# Designing a minibinder for a Chitinimonas tetratricopeptide repeat protein

The target is a tetratricopeptide repeat protein from Chitinimonas.

Target sequence: MGPWPGAAAVGEPLSSDTIRLLTEIGFAAAGRGLMAEAETIFSGLALLRPEAAFPYIGLAITRLNAGQPDEAVRVLERDGLSRCPGNIEIRVFLGLALRLARRGSESDKILLAVLAEAADHDAARLARALLGSP

Starting binder: MMTLQEAIERAKERLKEAMDGNSEAEALYEAFISALDRISEATKGESDESEELFDELSEPSRIALKEADR

A model of the two together, with the target as the first chain:
């Protein structure tokens, strides 16, 4: 946190539109296999918004696209849920990452808990799709 | 409707403006700009026929992006 101590105290130095733009570019980079670049963008966004879910989800998707599902599980568990306890989106993406890491039993447990807690959440659609596709 | 190259240039413009007013965030904004330059260079030939920023996003990416939009 050394070089960015003033973000909260001064307010948000980047507009919400700029944050969204960086996020969109990060996903576009991840989809094109530009993993180092996507990692830089999303880890920087996590420093700007440490309690928001989307940077950790972005890091996870980057790693899934790089064929690193175990690393995606780690960032969602260790960073994502630590900073955003109970977050529904992070738990759904953790379920996806666990499935891709061939840890389907653990995935099913997390996804079923999401459906029990938040069946109407937008991310619950992905949870249902993952559970319905053995 | 913004292409990826247009999105990169706009993001760089906003980062440079923010950097001018906040020296404490300079290293972070320089890292963003460096990554954006590398993405721009790597995707330079893609702007011909089907380049739209969101056209190739997967369903999981779209869900994550919706949550970022708030």
């Amino acid at each position: 946190m050394g070089p960015w101590p003033g973000a909260a105290a001064v307010g948000e130095p980047l507009s919400s539109d700029t944050i969204r733009l960086l996020t969109e570019i990060g996903f576009a980079a991840a989809g094109r296999g530009l993993m180092a670049e996507a990692e830089t963008i999303f880890s920087g966004l996590a420093l700007l918004r440490p309690e928001a879910a989307f940077p950790y989800i972005g890091l996870a998707i980057t790693r899934l696209n790089a064929g690193q599902p175990d690393e995606a599980v780690r960032v969602l568990e260790r960073d994502g849920l630590s900073r955003c306890p109970g977050n529904i989106e992070i738990r759904v993406f953790l379920g996806l990452a666990l499935r891709l890491a061939r840890r389907g039993s653990e995935s099913d447990k997390i996804l079923l808990a999401v459906l029990a807690e938040a069946a109407d959440h937008d991310a619950a659609r992905l949870a249902r799709a993952l559970l319905g596709s053995p | 409707m913004m292409t990826l190259q247009e999105a990169i240039e706009r993001a760089k413009e906003r980062l440079k403006e923010a950097m001018d007013g906040n020296s404490e965030a300079e290293a972070l904004y320089e890292a963003f700009i460096s990554a954006l330059d590398r993405i721009s260079e790597a995707t330079k030939g893609e702007s011909d026929e089907s380049e739209e920023l969101f056209d190739e996003l997967s369903e999981p990416s779209r869900i994550a992006l919706k949550e970022a939009d708030r």

Every structure and effect on binding described here comes from computation, not experiment.

## The central helix and its flanks

What happens to binding if the binder takes R to T at position 14, A to S at 31 and L to Y at 57? Predicted binding stays put, so the starting design remains the incumbent, the best so far. In helix 1, T14 keeps arginine's contact with target T18 and adds a hydrogen bond. S31, like alanine, only grazes target T40. The loop's Y57 gives up leucine's contact with target F27, apparently at little net cost.

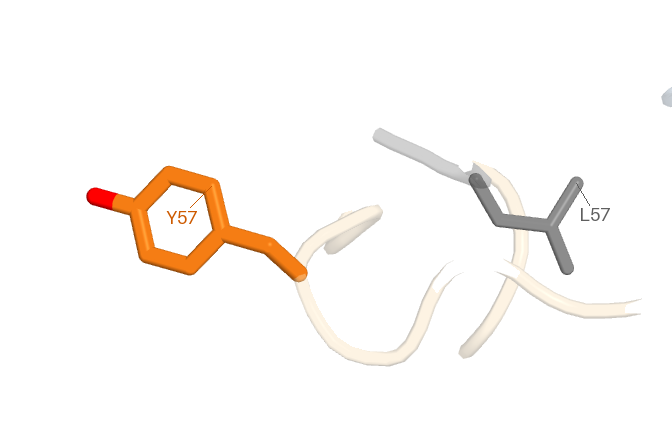
L to Y at 57, with the old binder overlaid on the new pose: old side chains are gray, new ones orange and target residues blue, though none is near enough to draw here. Throughout, dashed lines are the polar contacts of just the one model drawn; the text goes by what most predictions agree on, which may be fewer bonds.

Do L to I at position 28 and E to D at 67 make the binder stickier? No, it is predicted to be about equally sticky. In helix 2, I28 keeps leucine's contacts with target G44 and L48 and adds L47. In helix 3, the shorter D67 leaves the like-charged target E89 and hydrogen-bonds to the backbone of target A53 and F54. Both look helpful, yet bring no net gain.

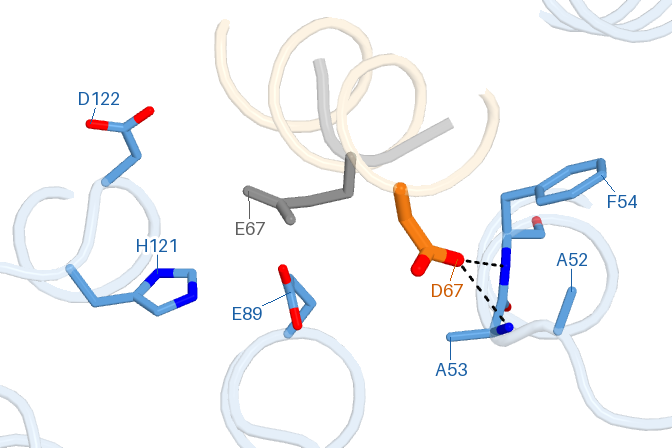
E to D at 67, with target A53, F54 and E89.

Would A to I at position 18, Y to L at 29 and F to K at 54 give a better binder? No, a worse one is predicted. I18 settles against target L14, but L29 leaves that residue for target V10, and binder L15 loses it too. K54 drops phenylalanine's contact with target E24 and forms no salt bridge. Losing the aromatic rings may outweigh the new packing.

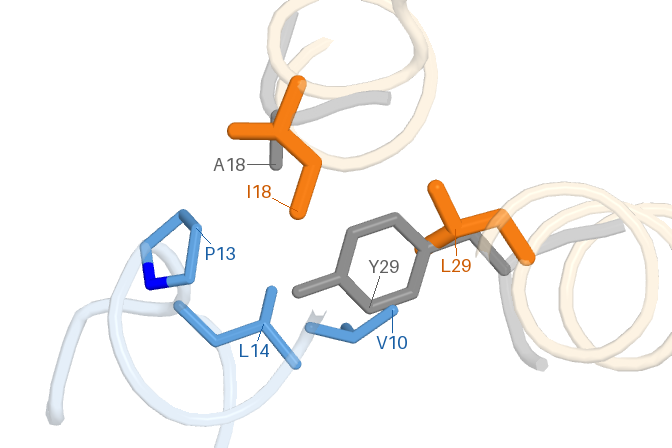
A to I at 18 and Y to L at 29, with target V10, P13 and L14.

How does binding respond to R to Y at position 14, L to Q at 28 and P to R at 60? It holds steady in the model. Y14 extends from target T18 to L21, while polar Q28 only brushes the patch around target G44 where leucine packs. R60 meets target F93, as proline does. Gains and losses may cancel.

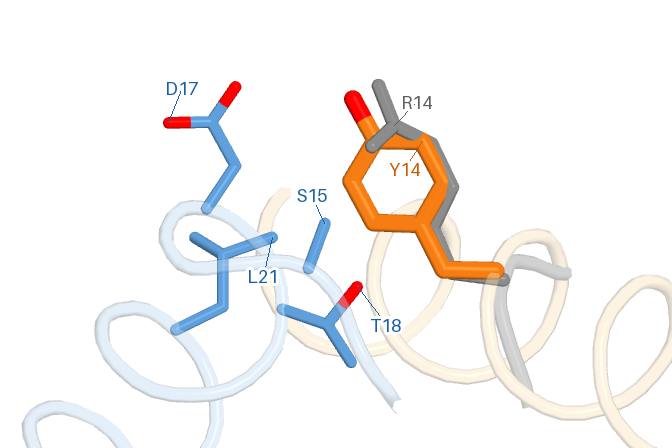
R to Y at 14, with target T18 and L21.

Is a variant with I to T at position 8, A to F at 35 and E to K at 67 stickier? No, it is predicted to be far less sticky. T8 still touches target I25, but with less nonpolar surface, and K67 turns repulsion from target E89 into a salt bridge. Bulky F35 keeps target T40 but trades E37 for P3, while binder L28 loses target G44 and binder R38 stops packing on target E37. Crowding of helix 2 is plausible, though unproven. A new salt bridge does not guarantee a better interface.

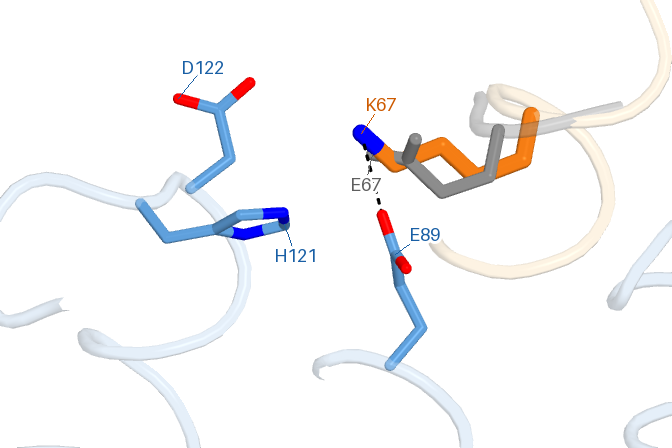
E to K at 67, with target E89, H121 and D122.

## Helix 1 and the rim of the interface

Would A to S at position 11 and E to Q at 46 improve on the incumbent? No, the predicted binder is equivalent. S11, like alanine, skims target L21, L22 and I25. In the loop, Q46 replaces a salt bridge to target R32 with a hydrogen bond, suggesting that a neutral polar partner can serve there.

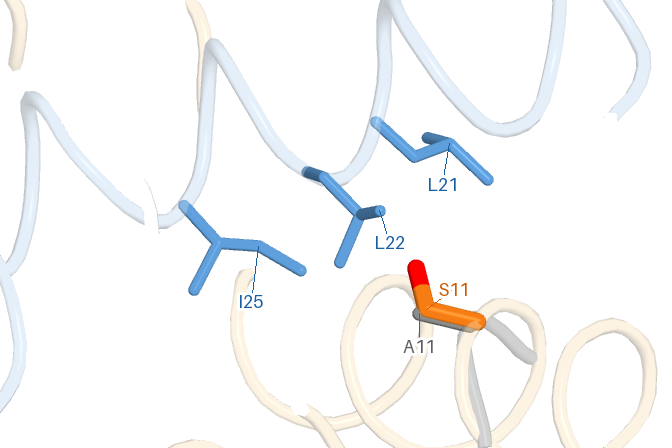
A to S at 11, with target L21, L22 and I25.

What do M to F at position 2 and L to Y at 57 do to binding? Predicted binding is essentially unchanged. Near the binder's N-terminus, F2 rests on target L21, which methionine hardly reaches. Y57 leaves target F27 for N65 and L96, while binder F54 picks up F27, perhaps compensating.

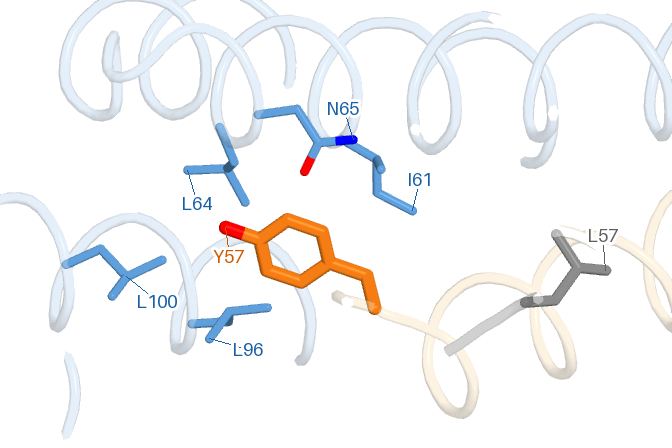
L to Y at 57, with the old binder overlaid on the new pose, near target N65 and L96.

Do E to S at position 24 and Y to F at 29 add stickiness? No, the model finds the variant about equally sticky. The short S24 loses contact with target P5. F29 keeps target L14 and adds P13, so tyrosine's hydroxyl seems dispensable against this nonpolar loop.

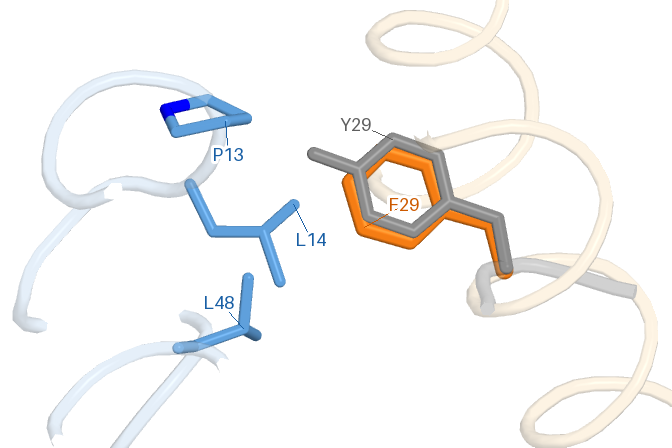
Y to F at 29, with target P13, L14 and L48.

Would L to F at position 15, L to I at 53 and S to A at 61 yield a better binder? No, a much worse one is predicted. I53 and A61 retain their contacts with target E24 and F27, respectively. F15 reaches beyond target L14 to L22, which binder L36 loses. The ring may intrude on helix 2's packing, though the accompanying swaps leave the cause uncertain.

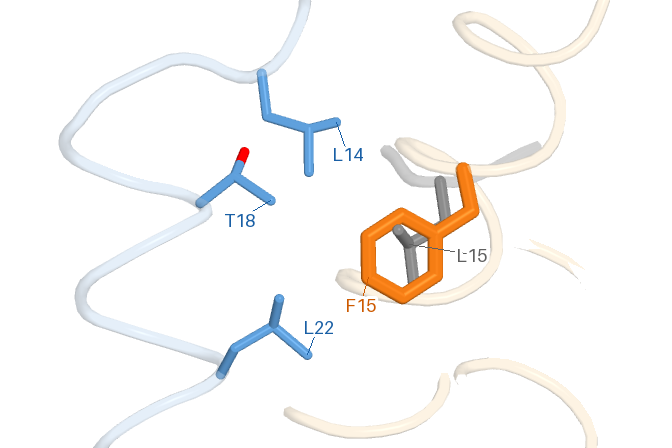
L to F at 15, with target L14, T18 and L22.

Where does binding go with R to E at position 14 and A to F at 25? It is predicted to stay level. E14 still lies against target T18 despite the reversed charge. F25 reaches target W4 and L48, where alanine has no lasting contact, but this extra nonpolar packing at the rim brings no evident benefit.

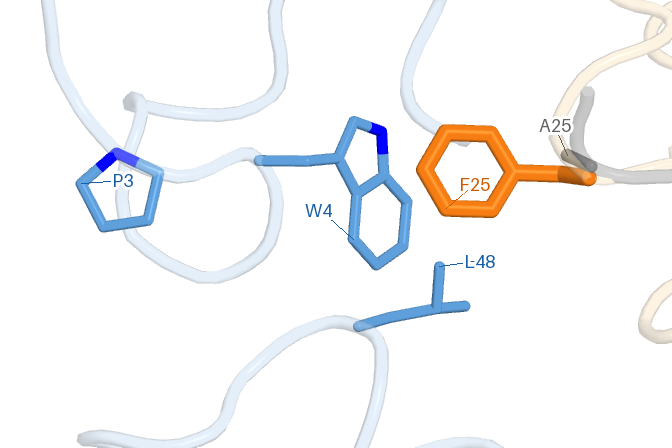
A to F at 25, with target P3, W4 and L48.

## Helix 3 and the charged contacts

Do R to N at position 14, R to K at 38 and A to F at 68 make the binder stickier? No, predicted stickiness is about the same. N14 adds a hydrogen bond to target T18, while K38 loses arginine's salt bridge to target E37. Where alanine touches only target F54, F68 also covers I19, R20 and T23, though binder D69 stops packing on R20. The lost bridge may offset the broader packing.

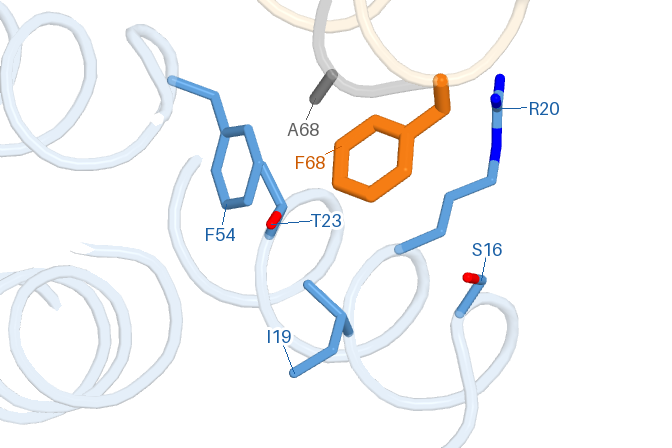
A to F at 68, with target I19, R20, T23 and F54.

Would E to K at position 30 with A to F at 68 give a better binder? Yes, a better one is predicted, and this variant becomes the incumbent, carrying both swaps forward. F68 again spreads over target I19, R20, T23 and F54, this time with binder R38 left in place. Binder L57 gains target E24 and A28, and binder K66 reaches target D122. Position 30 has no stable target contact before or after, so the ring is the likelier contributor, although an indirect effect of the charge reversal remains possible.

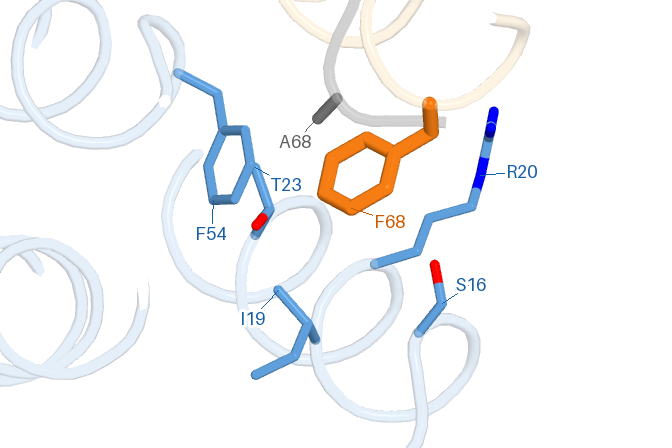
A to F at 68, with target S16, I19, R20, T23 and F54.

What happens to binding with P to H at position 60 and S to A at 61? Computed binding stays level with the new incumbent's. H60 extends from target F93 to L96 and L126, and A61 sits on target F27 as serine does. Since A61 is tolerated here, the earlier large drop points more toward F15 or I53.

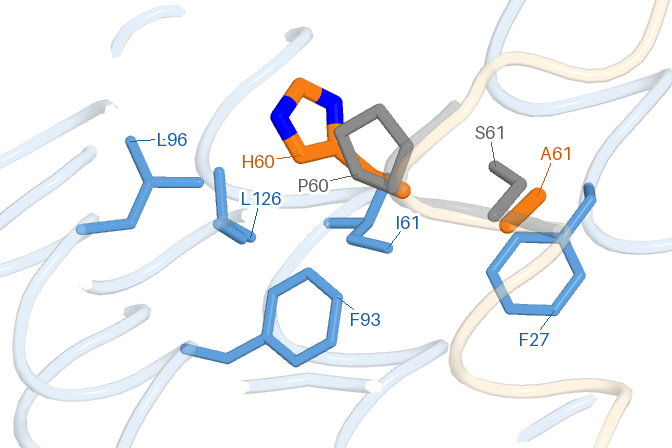
P to H at 60 and S to A at 61, with target F27, F93, L96 and L126.

Is the binder stickier with L to F at position 4, A to I at 7 and K to E at 66? No, it is predicted to be less sticky. F4 keeps leucine's contacts with target I25 and A28, while I7 keeps I25 but loses L21. E66 puts a negative charge beside target D122, where lysine packs. Binder E56 also loses its salt bridge to target R32, and binder L53 and L57 leave target E24. Repulsion, added bulk in helix 1, or both could be responsible.

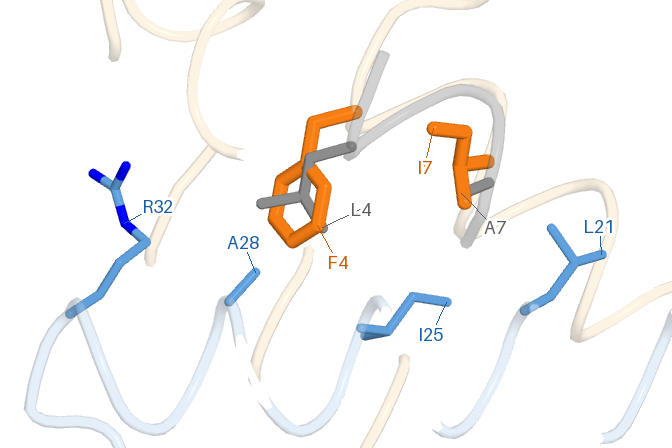
L to F at 4 and A to I at 7, with target L21, I25, A28 and R32.

Would R to K at position 38, T to A at 43 and E to Y at 67 beat the incumbent? No, the predicted binder is worse. K38 again forfeits the salt bridge to target E37, and A43 has little of threonine's contact with target R32. In the incumbent, E67 hydrogen-bonds to the backbone of target A53 and F54, whereas Y67 bonds to that of D122 and A123. The new bonds apparently fail to repay the combined losses.

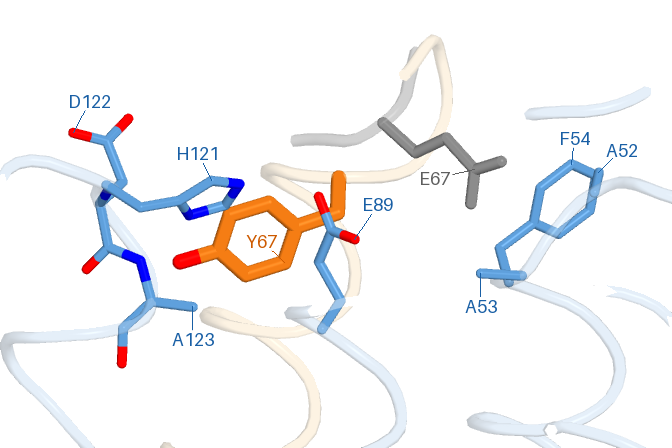
E to Y at 67, with target A53, F54, E89, D122 and A123.

## The long loop and the helix that follows it

How does binding change with M to L at position 2, F to Y at 54 and E to Q at 56? Predicted binding increases, and the new incumbent keeps all three swaps. L2 only grazes target L21, and Y54 only grazes target R20 and E24, much like their predecessors. Q56 exchanges a salt bridge to target R32 for a hydrogen bond. These contacts do not explain the gain, and no single swap can claim it.

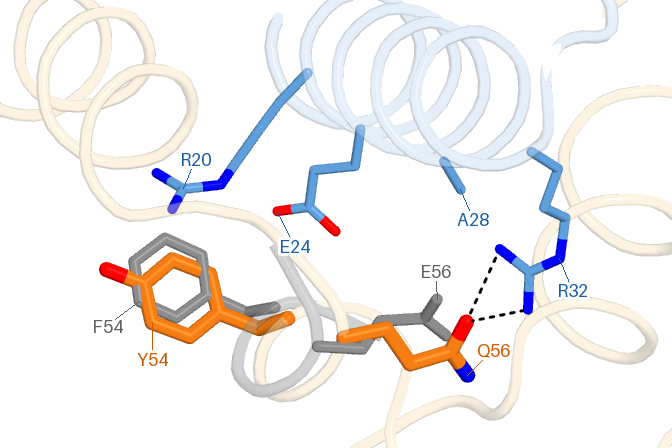
E to Q at 56 and F to Y at 54, with target R20, E24, A28 and R32.

Do I to V at position 63 and F to Y at 68 make it stickier? No, the model makes it less sticky. The smaller V63 keeps target A123 but trades L126 for F93. Y68 loses target T23, and binder E67 loses its hydrogen bond to target A53. The hydroxyl may fit poorly where a plain ring sits well, but the shorter side chain at 63 could matter too.

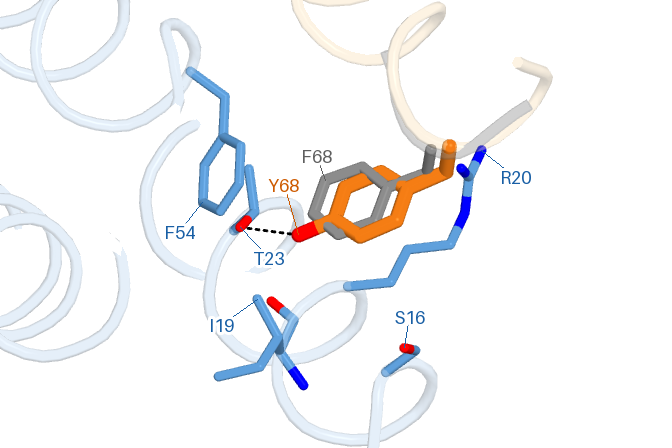
F to Y at 68, with target I19, R20, T23 and F54.

Would E to D at position 59 and P to H at 60 give a better binder? No, an equivalent one is predicted. D59 loses a faint contact with target R125. H60 adds target L126 to F93, while binder I63 loses target A123. Once more, histidine's wider reach brings no net gain.

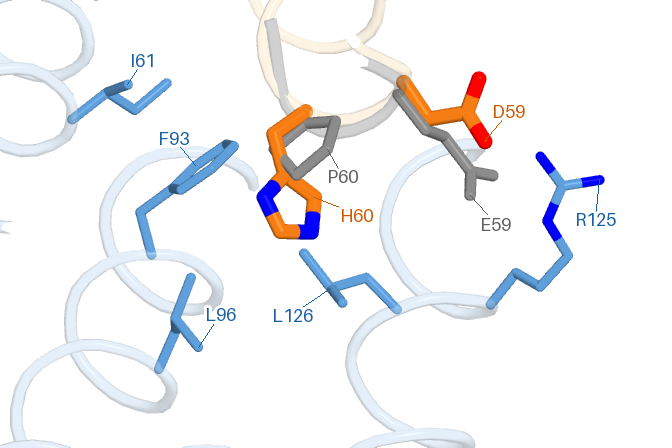
P to H at 60 and E to D at 59, with target F93, R125 and L126.

What follows from A to D at position 18 and E to S at 67? Predicted binding decreases. D18 presses a charge against the nonpolar target L14, which alanine scarcely touches. S67 rests on target E89 and gives up glutamate's hydrogen bonds to the backbone of target A53 and F54, while binder F68 loses target T23. Either swap could account for the decline.

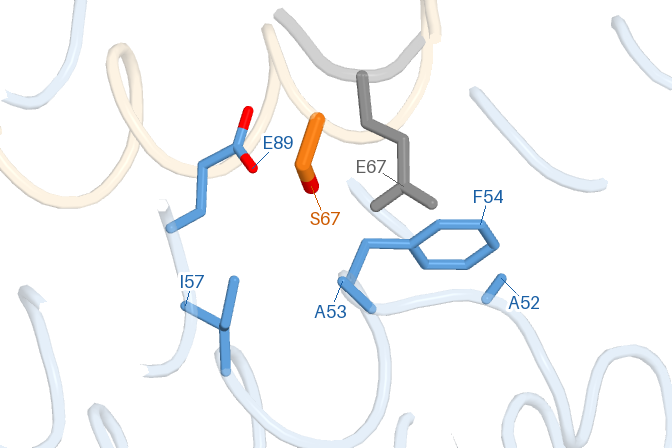
E to S at 67, with target A53, F54 and E89.

## What this target wants from a binder

The best design overall is predicted to bind better than the start, with a confidently modelled interface. It carries M to L at position 2, E to K at 30, F to Y at 54, E to Q at 56 and A to F at 68.

Final binder: MLTLQEAIERAKERLKEAMDGNSEAEALYKAFISALDRISEATKGESDESEELYDQLSEPSRIALKEFDR

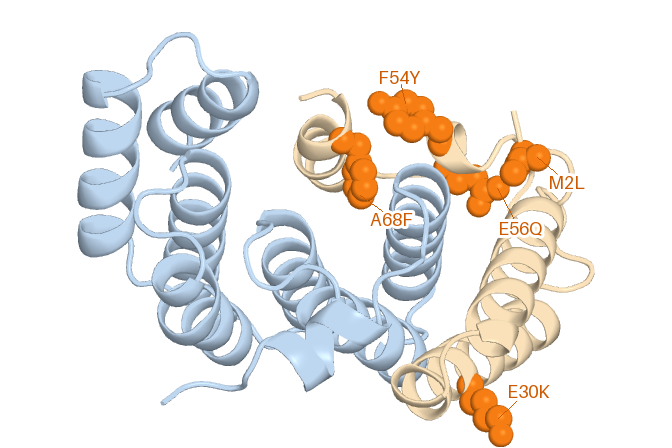
The final complex, with the target pale blue, the binder pale orange and the changed side chains as orange spheres.

The predictions favor a nonpolar core on binder helix 2, with F32 against target L22, I41, G44, L45 and L48, supported by binder L36 and I39. These positions are never swapped, so their importance is inferred from contacts. Binder L4, A7 and I8 cover target I25, while binder L57, A64 and L65 gather around target F27. The favored designs also lay a phenylalanine at position 68 across target I19, R20, T23 and F54.

Among polar contacts, the predictions favor keeping binder R38 paired with target E37, hydrogen-bonding partners at 46 and 56 for target R32, and an acidic side chain at 67 that reaches the backbone of target A53 and F54. Binder positions 14 and 60 accept varied side chains with little change.

The changes to avoid all come from combined swaps, so each is a suspect only. The predictions most strongly disfavor variants with phenylalanine at binder position 15 or 35, where it may crowd the core. They also disfavor those with larger side chains at 4, 7 or 18, an acid at 66 beside target D122, or valine at 63 together with tyrosine at 68.